Biochemist: The target is S-adenosylmethionine decarboxylase proenzyme from Thermoplasmatales: MEVGVGIHIIADFYGVDSELIATTERMYPIIEGAVEYGRLTKISSDYYQFRPKGASGIVLLAESHLSFHTWPEYGLVTLDIYTCGDPKTADDAFAYLVDKLRPTSISTRKIVRGDMIEEAGENQIEEAALH

The starting nanobody, numbered sequentially along its chain, is: EVQLVESGGGLVQPGRSLTLSCAASGFTFDDLFMGWYRQAPGKQRELVAAIVSGLIIYADSVKGRFTISRDNAKNSIYLQMNSLRPEDTALYYCAKLAIVNQVAYVYDYYQYWGQGTQVTVSS

Structural biologist: The structures and binding outcomes here are all computed, and none is measured.

Biochemist: Consider Asp108 to Gln, in the binder's CDR3. Does it raise, lower, or preserve binding?

Structural biologist: It is predicted to preserve it. Asp108 forms a salt bridge with target Arg109. Glutamine instead hydrogen bonds to that arginine and to the backbone of target Thr108, which may offset the missing charge, although binder Val106 loses contact with the arginine. The starting sequence remains our working design.

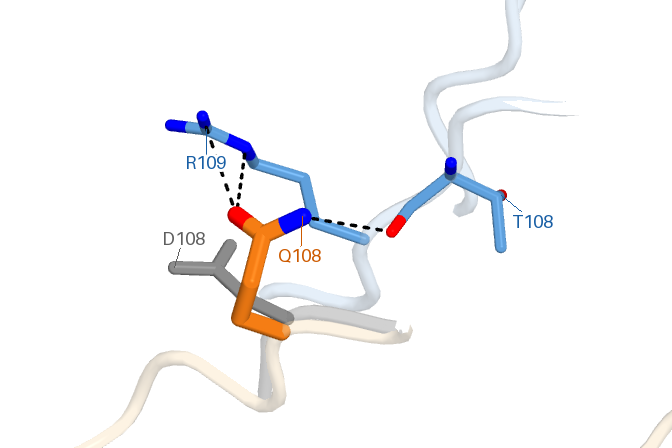
Binder Asp108 to Gln, with the old side chain gray, the new one orange, and target Thr108 and Arg109 blue. Only one of the repeated predictions is pictured each time, with dashes for its possible hydrogen bonds; some don't hold up in repeat predictions, and the text doesn't count them.

Biochemist: Does the Tyr107 to Thr variant hold on to the target more tightly?

Structural biologist: Seemingly not; its predicted grip stays similar. This CDR3 tyrosine rests against target Met1 and Lys110. Threonine gives up that packing but keeps the backbone hydrogen bond to Lys110, suggesting that the main chain matters more here than the ring. The edit is not kept.

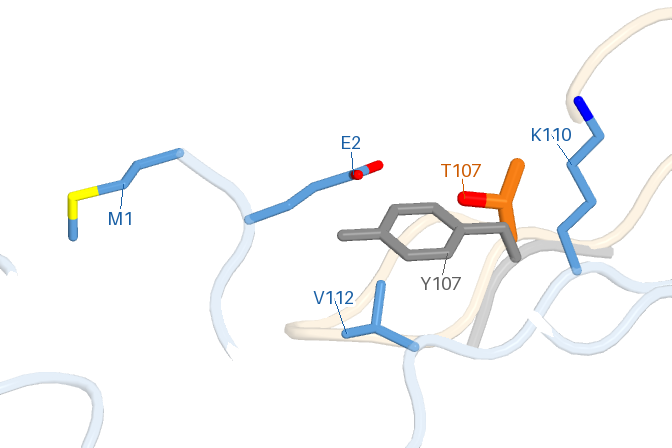
Binder Tyr107 to Thr, with target Met1, Glu2, Lys110 and Val112.

Biochemist: Does Tyr105 to Ile, also in CDR3, cost us anything in binding?

Structural biologist: No cost; predicted binding holds. Isoleucine loses the tyrosine's hydrogen bond and packing with target Glu2, so those look dispensable. It still touches target Val112 and Asp115 and pairs with the Val112 backbone. The working design is unchanged.

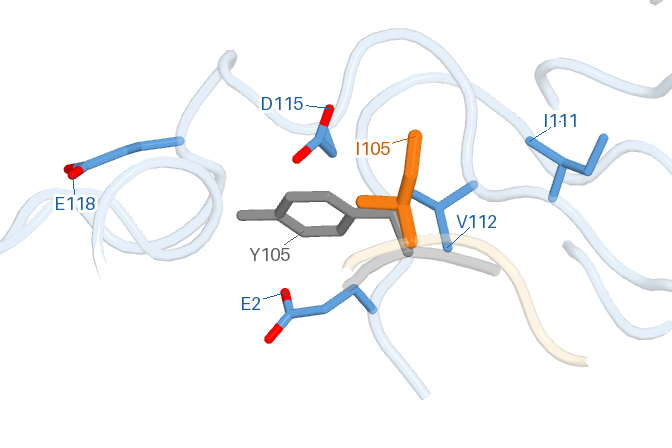
Binder Tyr105 to Ile, with target Glu2, Val112 and Asp115.

Biochemist: Is a variant combining Ser53 to His, Leu97 to Tyr, Tyr105 to Trp and Val106 to Trp going to bind worse?

Structural biologist: Yes, far worse by prediction, and it is set aside. Beforehand, Ser53 in CDR2 touches target Asp91. In CDR3, Leu97 meets target Ile106 and Thr108, Tyr105 meets target Glu2, Val112 and Asp115, and Val106 meets target Arg109. Every replacement is larger, so crowding is plausible, but the variant cannot be placed reliably on the target and no single edit can be blamed.

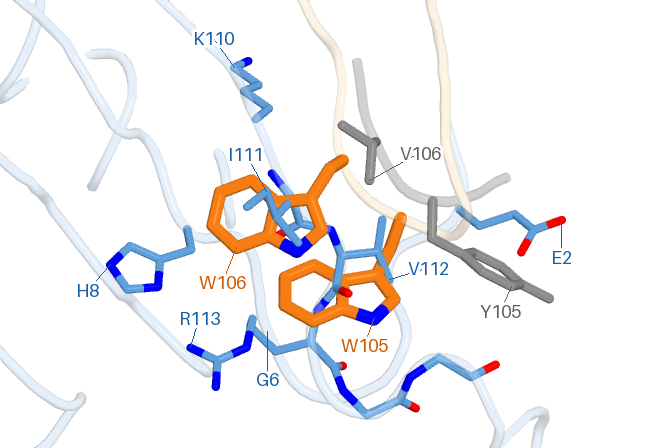
Binder Tyr105 to Trp and Val106 to Trp, overlaid on the earlier pose, with target Glu2, Ile111, Val112 and Asp115.

Biochemist: What is the expected binding outcome of Gln111 to Met?

Structural biologist: Probably improved binding. This CDR3 glutamine touches target Ser105 and hydrogen bonds to the backbone of target Ile106. Methionine trades those for packing against Ile106, while binder Leu97 gains contact with target Phe94. A flexible, nonpolar side chain may suit this hydrophobic patch better. The variant becomes the working design.

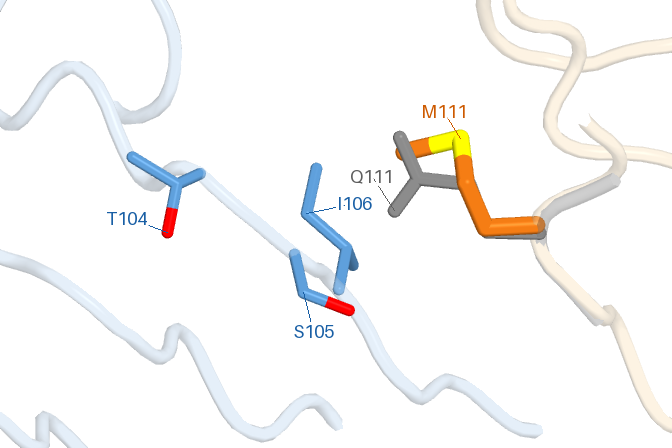
Binder Gln111 to Met, with target Thr104, Ser105 and Ile106.

Biochemist: Consider Leu97 to Gln. Does binding rise, fall or stay level?

Structural biologist: It falls in the prediction. Leucine lies against target Phe94, Ile106 and Thr108, spanning a helix and a strand. Glutamine still touches Ile106 and adds hydrogen bonds to its backbone and to Thr108, but loses Phe94. Binder Leu32 also shifts from target Lys110 to Thr108. The new bonds apparently do not repay putting an amide in a greasy spot, so Leu97 stays.

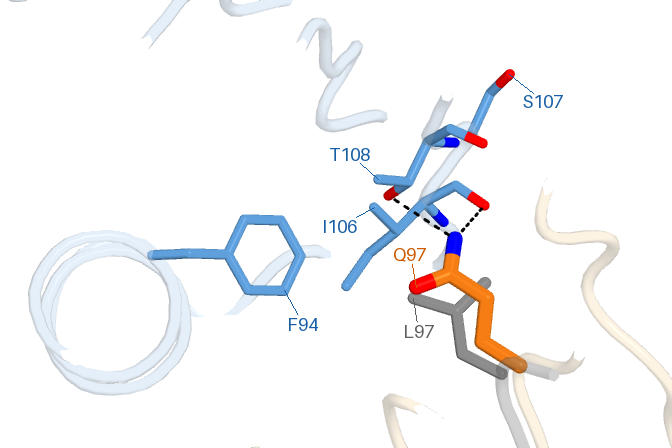
Binder Leu97 to Gln, with target Phe94, Ile106 and Thr108.

Biochemist: With Met111 in place, does the Asp108 to Gln variant hold on more tightly?

Structural biologist: Seemingly not; its modelled grip loosens sharply. The edit removes the charge that pairs with target Arg109, and no dependable arrangement of the complex emerges. The same edit is neutral in the starting design, and the contacts do not explain the difference. Tolerance in one background need not transfer to another. We keep Asp108.

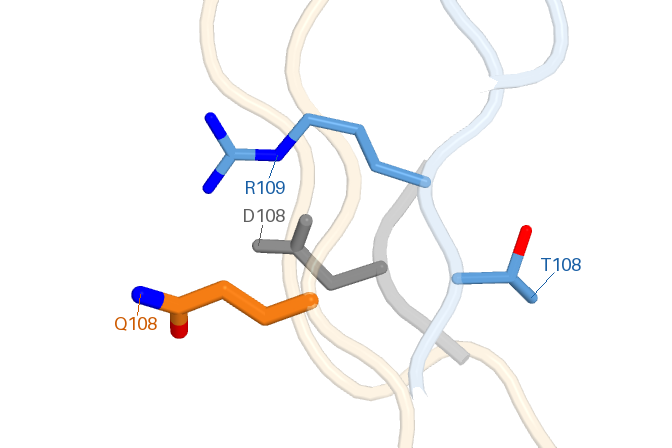
Binder Asp108 to Gln, overlaid on the earlier pose, with target Thr108 and Arg109.

Biochemist: Does combining Val52 to Trp, Tyr58 to Gln, Asp108 to Tyr and Tyr109 to Trp cost us anything?

Structural biologist: Yes, a great deal of predicted binding is lost. In the working design's CDR2, Val52 nestles against target Phe94, Ala95 and Val98, and the Tyr58 backbone bonds to target Arg102. In CDR3, Asp108 pairs with target Arg109, while Tyr109 lies along target Thr108 and Lys110. The variant's placement is too uncertain to read new contacts. Added bulk or the missing salt bridge could be responsible, and none of the edits is kept.

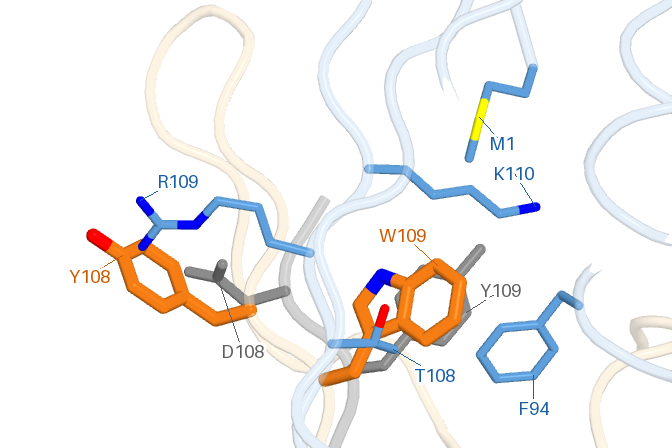
Binder Tyr109 to Trp and Asp108 to Tyr, overlaid on the earlier pose, with target Thr108, Arg109 and Lys110.

Biochemist: What should we expect from Ser53 to Tyr, Ala98 to Gly, Tyr105 to Thr and Tyr107 to Ile together?

Structural biologist: Improved binding is expected. Where serine touches only target Asp91, Tyr53 lies against Asp91, Phe94 and Ala95 on the target helix and hydrogen bonds to Asp91 and Lys110. Binder Thr105 and Ile107 keep the backbone bonds to target Val112 and Lys110, though Tyr107's packing goes. Binder position 98 has no persistent contact either way.

Elsewhere, binder Tyr110 gains target Ser107, while binder Leu32 and Leu97 lose target Lys110 and Phe94, respectively. Tyr53's reach is a tempting explanation, but this variant cannot separate the edits. All four enter the working design.

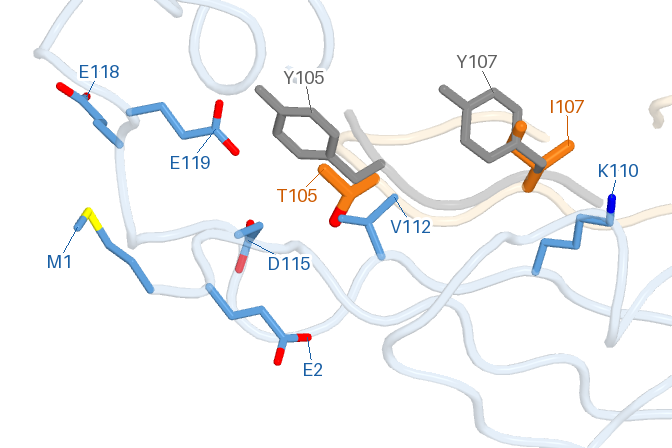
Binder Tyr105 to Thr and Tyr107 to Ile, with target Met1, Lys110, Val112 and Asp115.

Biochemist: Consider Val106 to Thr. Does it raise, lower, or preserve binding?

Structural biologist: It preserves computed binding. Valine touches Arg109 and Ile111 on the target strand. Threonine, similar in shape but more polar, retains only Arg109. Binder Trp113 picks up target Thr104, and binder Tyr109 loses target Lys110. These shifts seem to balance, and Val106 stays.

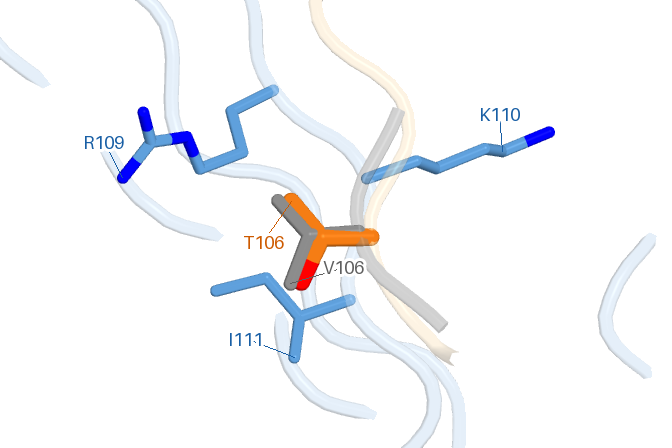
Binder Val106 to Thr, with target Arg109, Lys110 and Ile111.

Biochemist: Does the Leu32 to Ala variant, edited in CDR1, hold on more tightly?

Structural biologist: Seemingly yes, going by the prediction. Leucine presses against target Phe94, which alanine only grazes. Binder Leu97 gains contact with target Thr108, but Tyr53 loses its hydrogen bond to target Asp91, and Tyr110 leaves target Ser107. A smaller side chain might let its neighbours settle, though the contacts do not clearly explain the gain. Ala32 joins the working design.

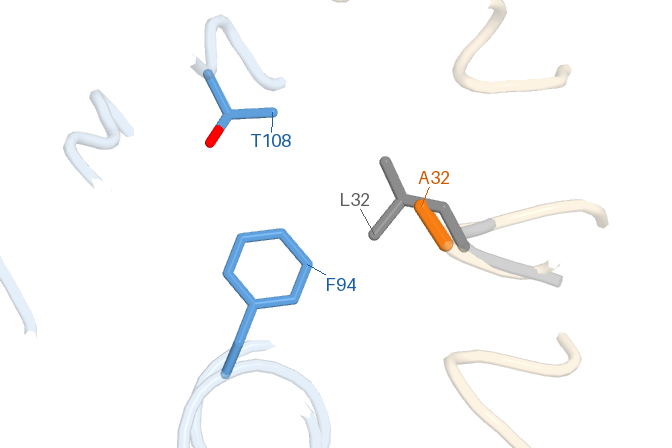
Binder Leu32 to Ala, with target Phe94 and Thr108.

Biochemist: Is there a cost to making Tyr53 to Ser, Leu55 to Lys, Gln102 to Glu and Ile107 to Tyr together?

Structural biologist: Yes, predicted binding drops steeply. Ser53 still touches target Asp91 and gains a backbone hydrogen bond to target Lys88, but lacks the tyrosine's contacts with target Phe94 and Lys110. Lys55 in CDR2 adds a salt bridge to target Asp99. Glu102 loses a faint contact with target Met1, and Tyr107 leans on target Lys110 instead of Met1.

Binder Thr105 gains a hydrogen bond to target Asp115, while Ile57 and Leu97 lose target Arg102 and Thr108, respectively. Losing the ring at 53 may outweigh the new polar bonds, but that edit is not isolated here. The working design stands.

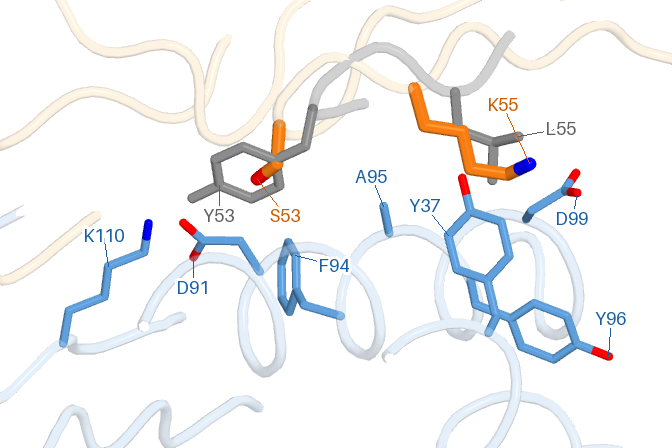
Binder Leu55 to Lys and Tyr53 to Ser, with target Asp91, Phe94, Asp99 and Lys110.

Biochemist: Is a variant with Phe29 to Ser, Met34 to Ser, Tyr53 to Ala and Leu55 to Lys going to bind worse?

Structural biologist: Yes, it is predicted to be much worse, and is dropped. Ala53 keeps only target Asp91, and Lys55 reaches target Asp99 without a salt bridge. Binder Ile57 and Leu97 lose the same contacts as before, while Asp108 adds packing against target Arg109. The CDR1 positions 29 and 34 make no lasting target contact before or after, but serines could disturb the nanobody's own packing. Both this variant and the previous one remove Tyr53 and add Lys55, so either edit is suspect.

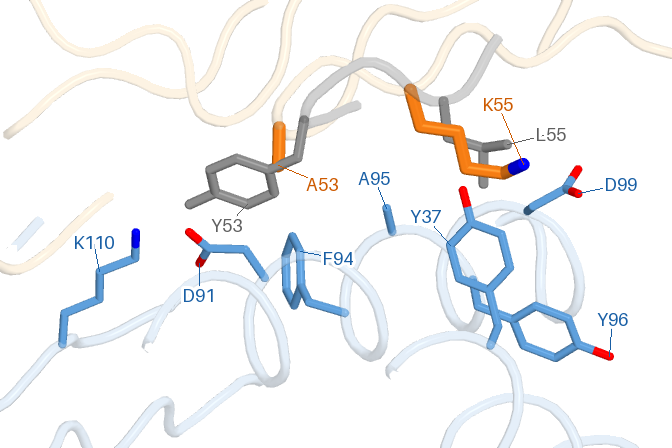
Binder Leu55 to Lys and Tyr53 to Ala, with target Asp91, Phe94, Asp99 and Lys110.

Biochemist: What is the expected outcome of Tyr53 to Val alone?

Structural biologist: Greatly diminished binding is expected, with no trustworthy placement on the target. This time the position is isolated. Tyrosine covers target Asp91 and Phe94 and hydrogen bonds to target Lys110, and a short, branched valine presumably cannot do both jobs. Tyr53 stays.

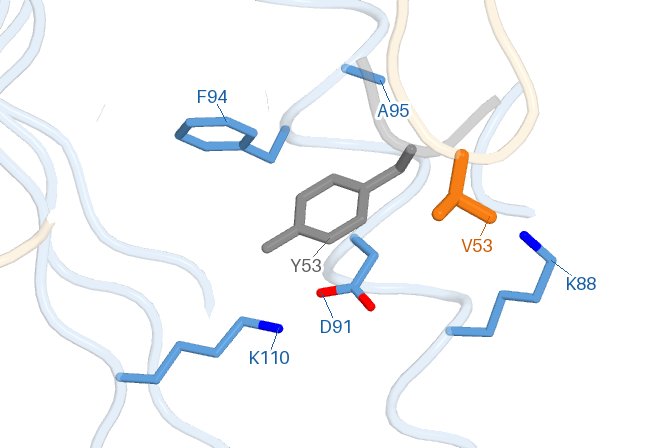
Binder Tyr53 to Val, overlaid on the earlier pose, with target Asp91, Phe94 and Lys110.

Biochemist: Consider Leu97 to Met, Ala104 to Gln, Ile107 to Glu and Met111 to Tyr, all in CDR3. Do they raise, lower, or preserve binding?

Structural biologist: They lower predicted binding severely. In the working design, Leu97 contacts target Phe94, Ile106 and Thr108, and Met111 contacts target Ser105 and Ile106. Ala104 brushes target Met1 and Glu2, while Ile107 touches target Met1 and pairs with the Lys110 backbone. The edits may disrupt this largely nonpolar fit, but the modelled complex is too uncertain to show how. None is carried forward.

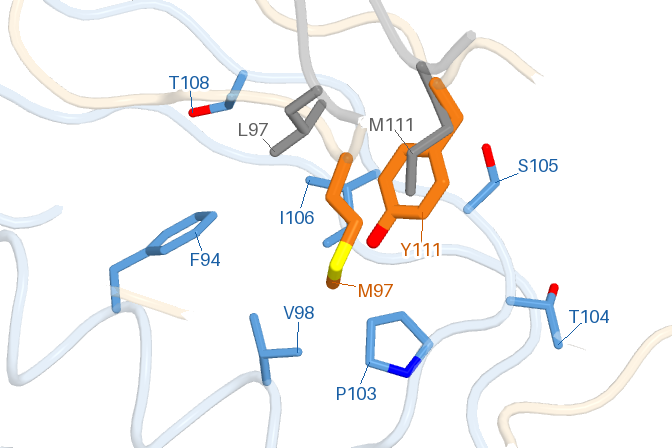
Binder Met111 to Tyr and Leu97 to Met, overlaid on the earlier pose, with target Phe94, Ser105, Ile106 and Thr108.

Biochemist: Does the variant with only Leu55 to Lys hold on more tightly?

Structural biologist: Seemingly not; its computed grip stays similar. Lysine keeps leucine's contacts with target Tyr37 and Ala95, adds target Tyr96 and forms a salt bridge with target Asp99, while binder Ile57 loses target Arg102. That loss, or the cost of stripping water from the charges, may cancel the gain. Lys55 alone therefore does not explain the earlier drops, which points further toward the loss of Tyr53. Leu55 stays.

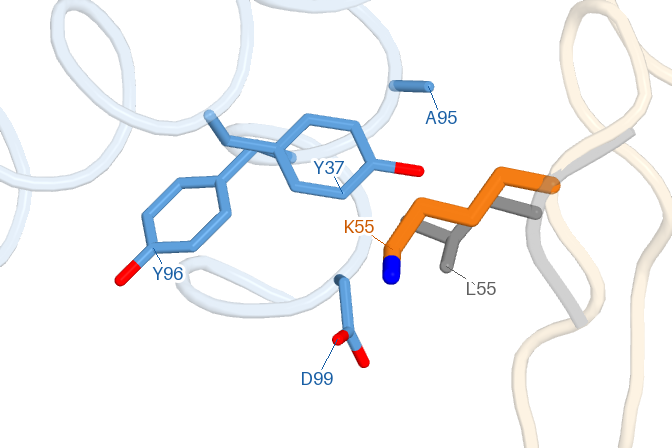
Binder Leu55 to Lys, with target Tyr37, Ala95, Tyr96 and Asp99.

Biochemist: Which design comes out best overall?

Structural biologist: The working design carrying Leu32 to Ala, Ser53 to Tyr, Ala98 to Gly, Tyr105 to Thr, Tyr107 to Ile and Gln111 to Met. It is predicted to bind far better than the start, with a confidently modelled interface. Its sequence is: EVQLVESGGGLVQPGRSLTLSCAASGFTFDDAFMGWYRQAPGKQRELVAAIVYGLIIYADSVKGRFTISRDNAKNSIYLQMNSLRPEDTALYYCAKLGIVNQVATVIDYYMYWGQGTQVTVSS

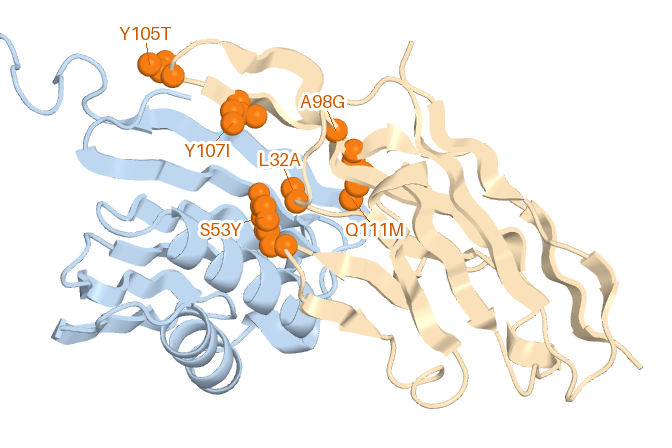
The whole final complex, with the target pale blue, the binder pale orange and the side chains that differ from the start as orange spheres.

Biochemist: So what does this target want from a binder?

Structural biologist: The predictions favor a CDR3 that runs along the target's strand, with binder positions 105, 107 and 109 making backbone bonds to target Val112, Lys110 and Thr108. Smaller side chains can replace tyrosine at 105 and 107. An aspartate at binder 108, facing target Arg109, is favored once Met111 is present.

They also favor nonpolar Leu97 and Met111 on the binder around target Ile106, and a small residue at binder 32. Against the target helix, CDR2 supplies hydrophobic Val52, Leu55 and Ile57, with lysine tolerated at 55, and Tyr53 both covers target Phe94 and bonds to target Lys110.

They argue against shrinking Tyr53, putting a polar amide at binder 97, or adding several bulky side chains at once. Extra hydrogen bonds or salt bridges do not by themselves improve predicted binding here.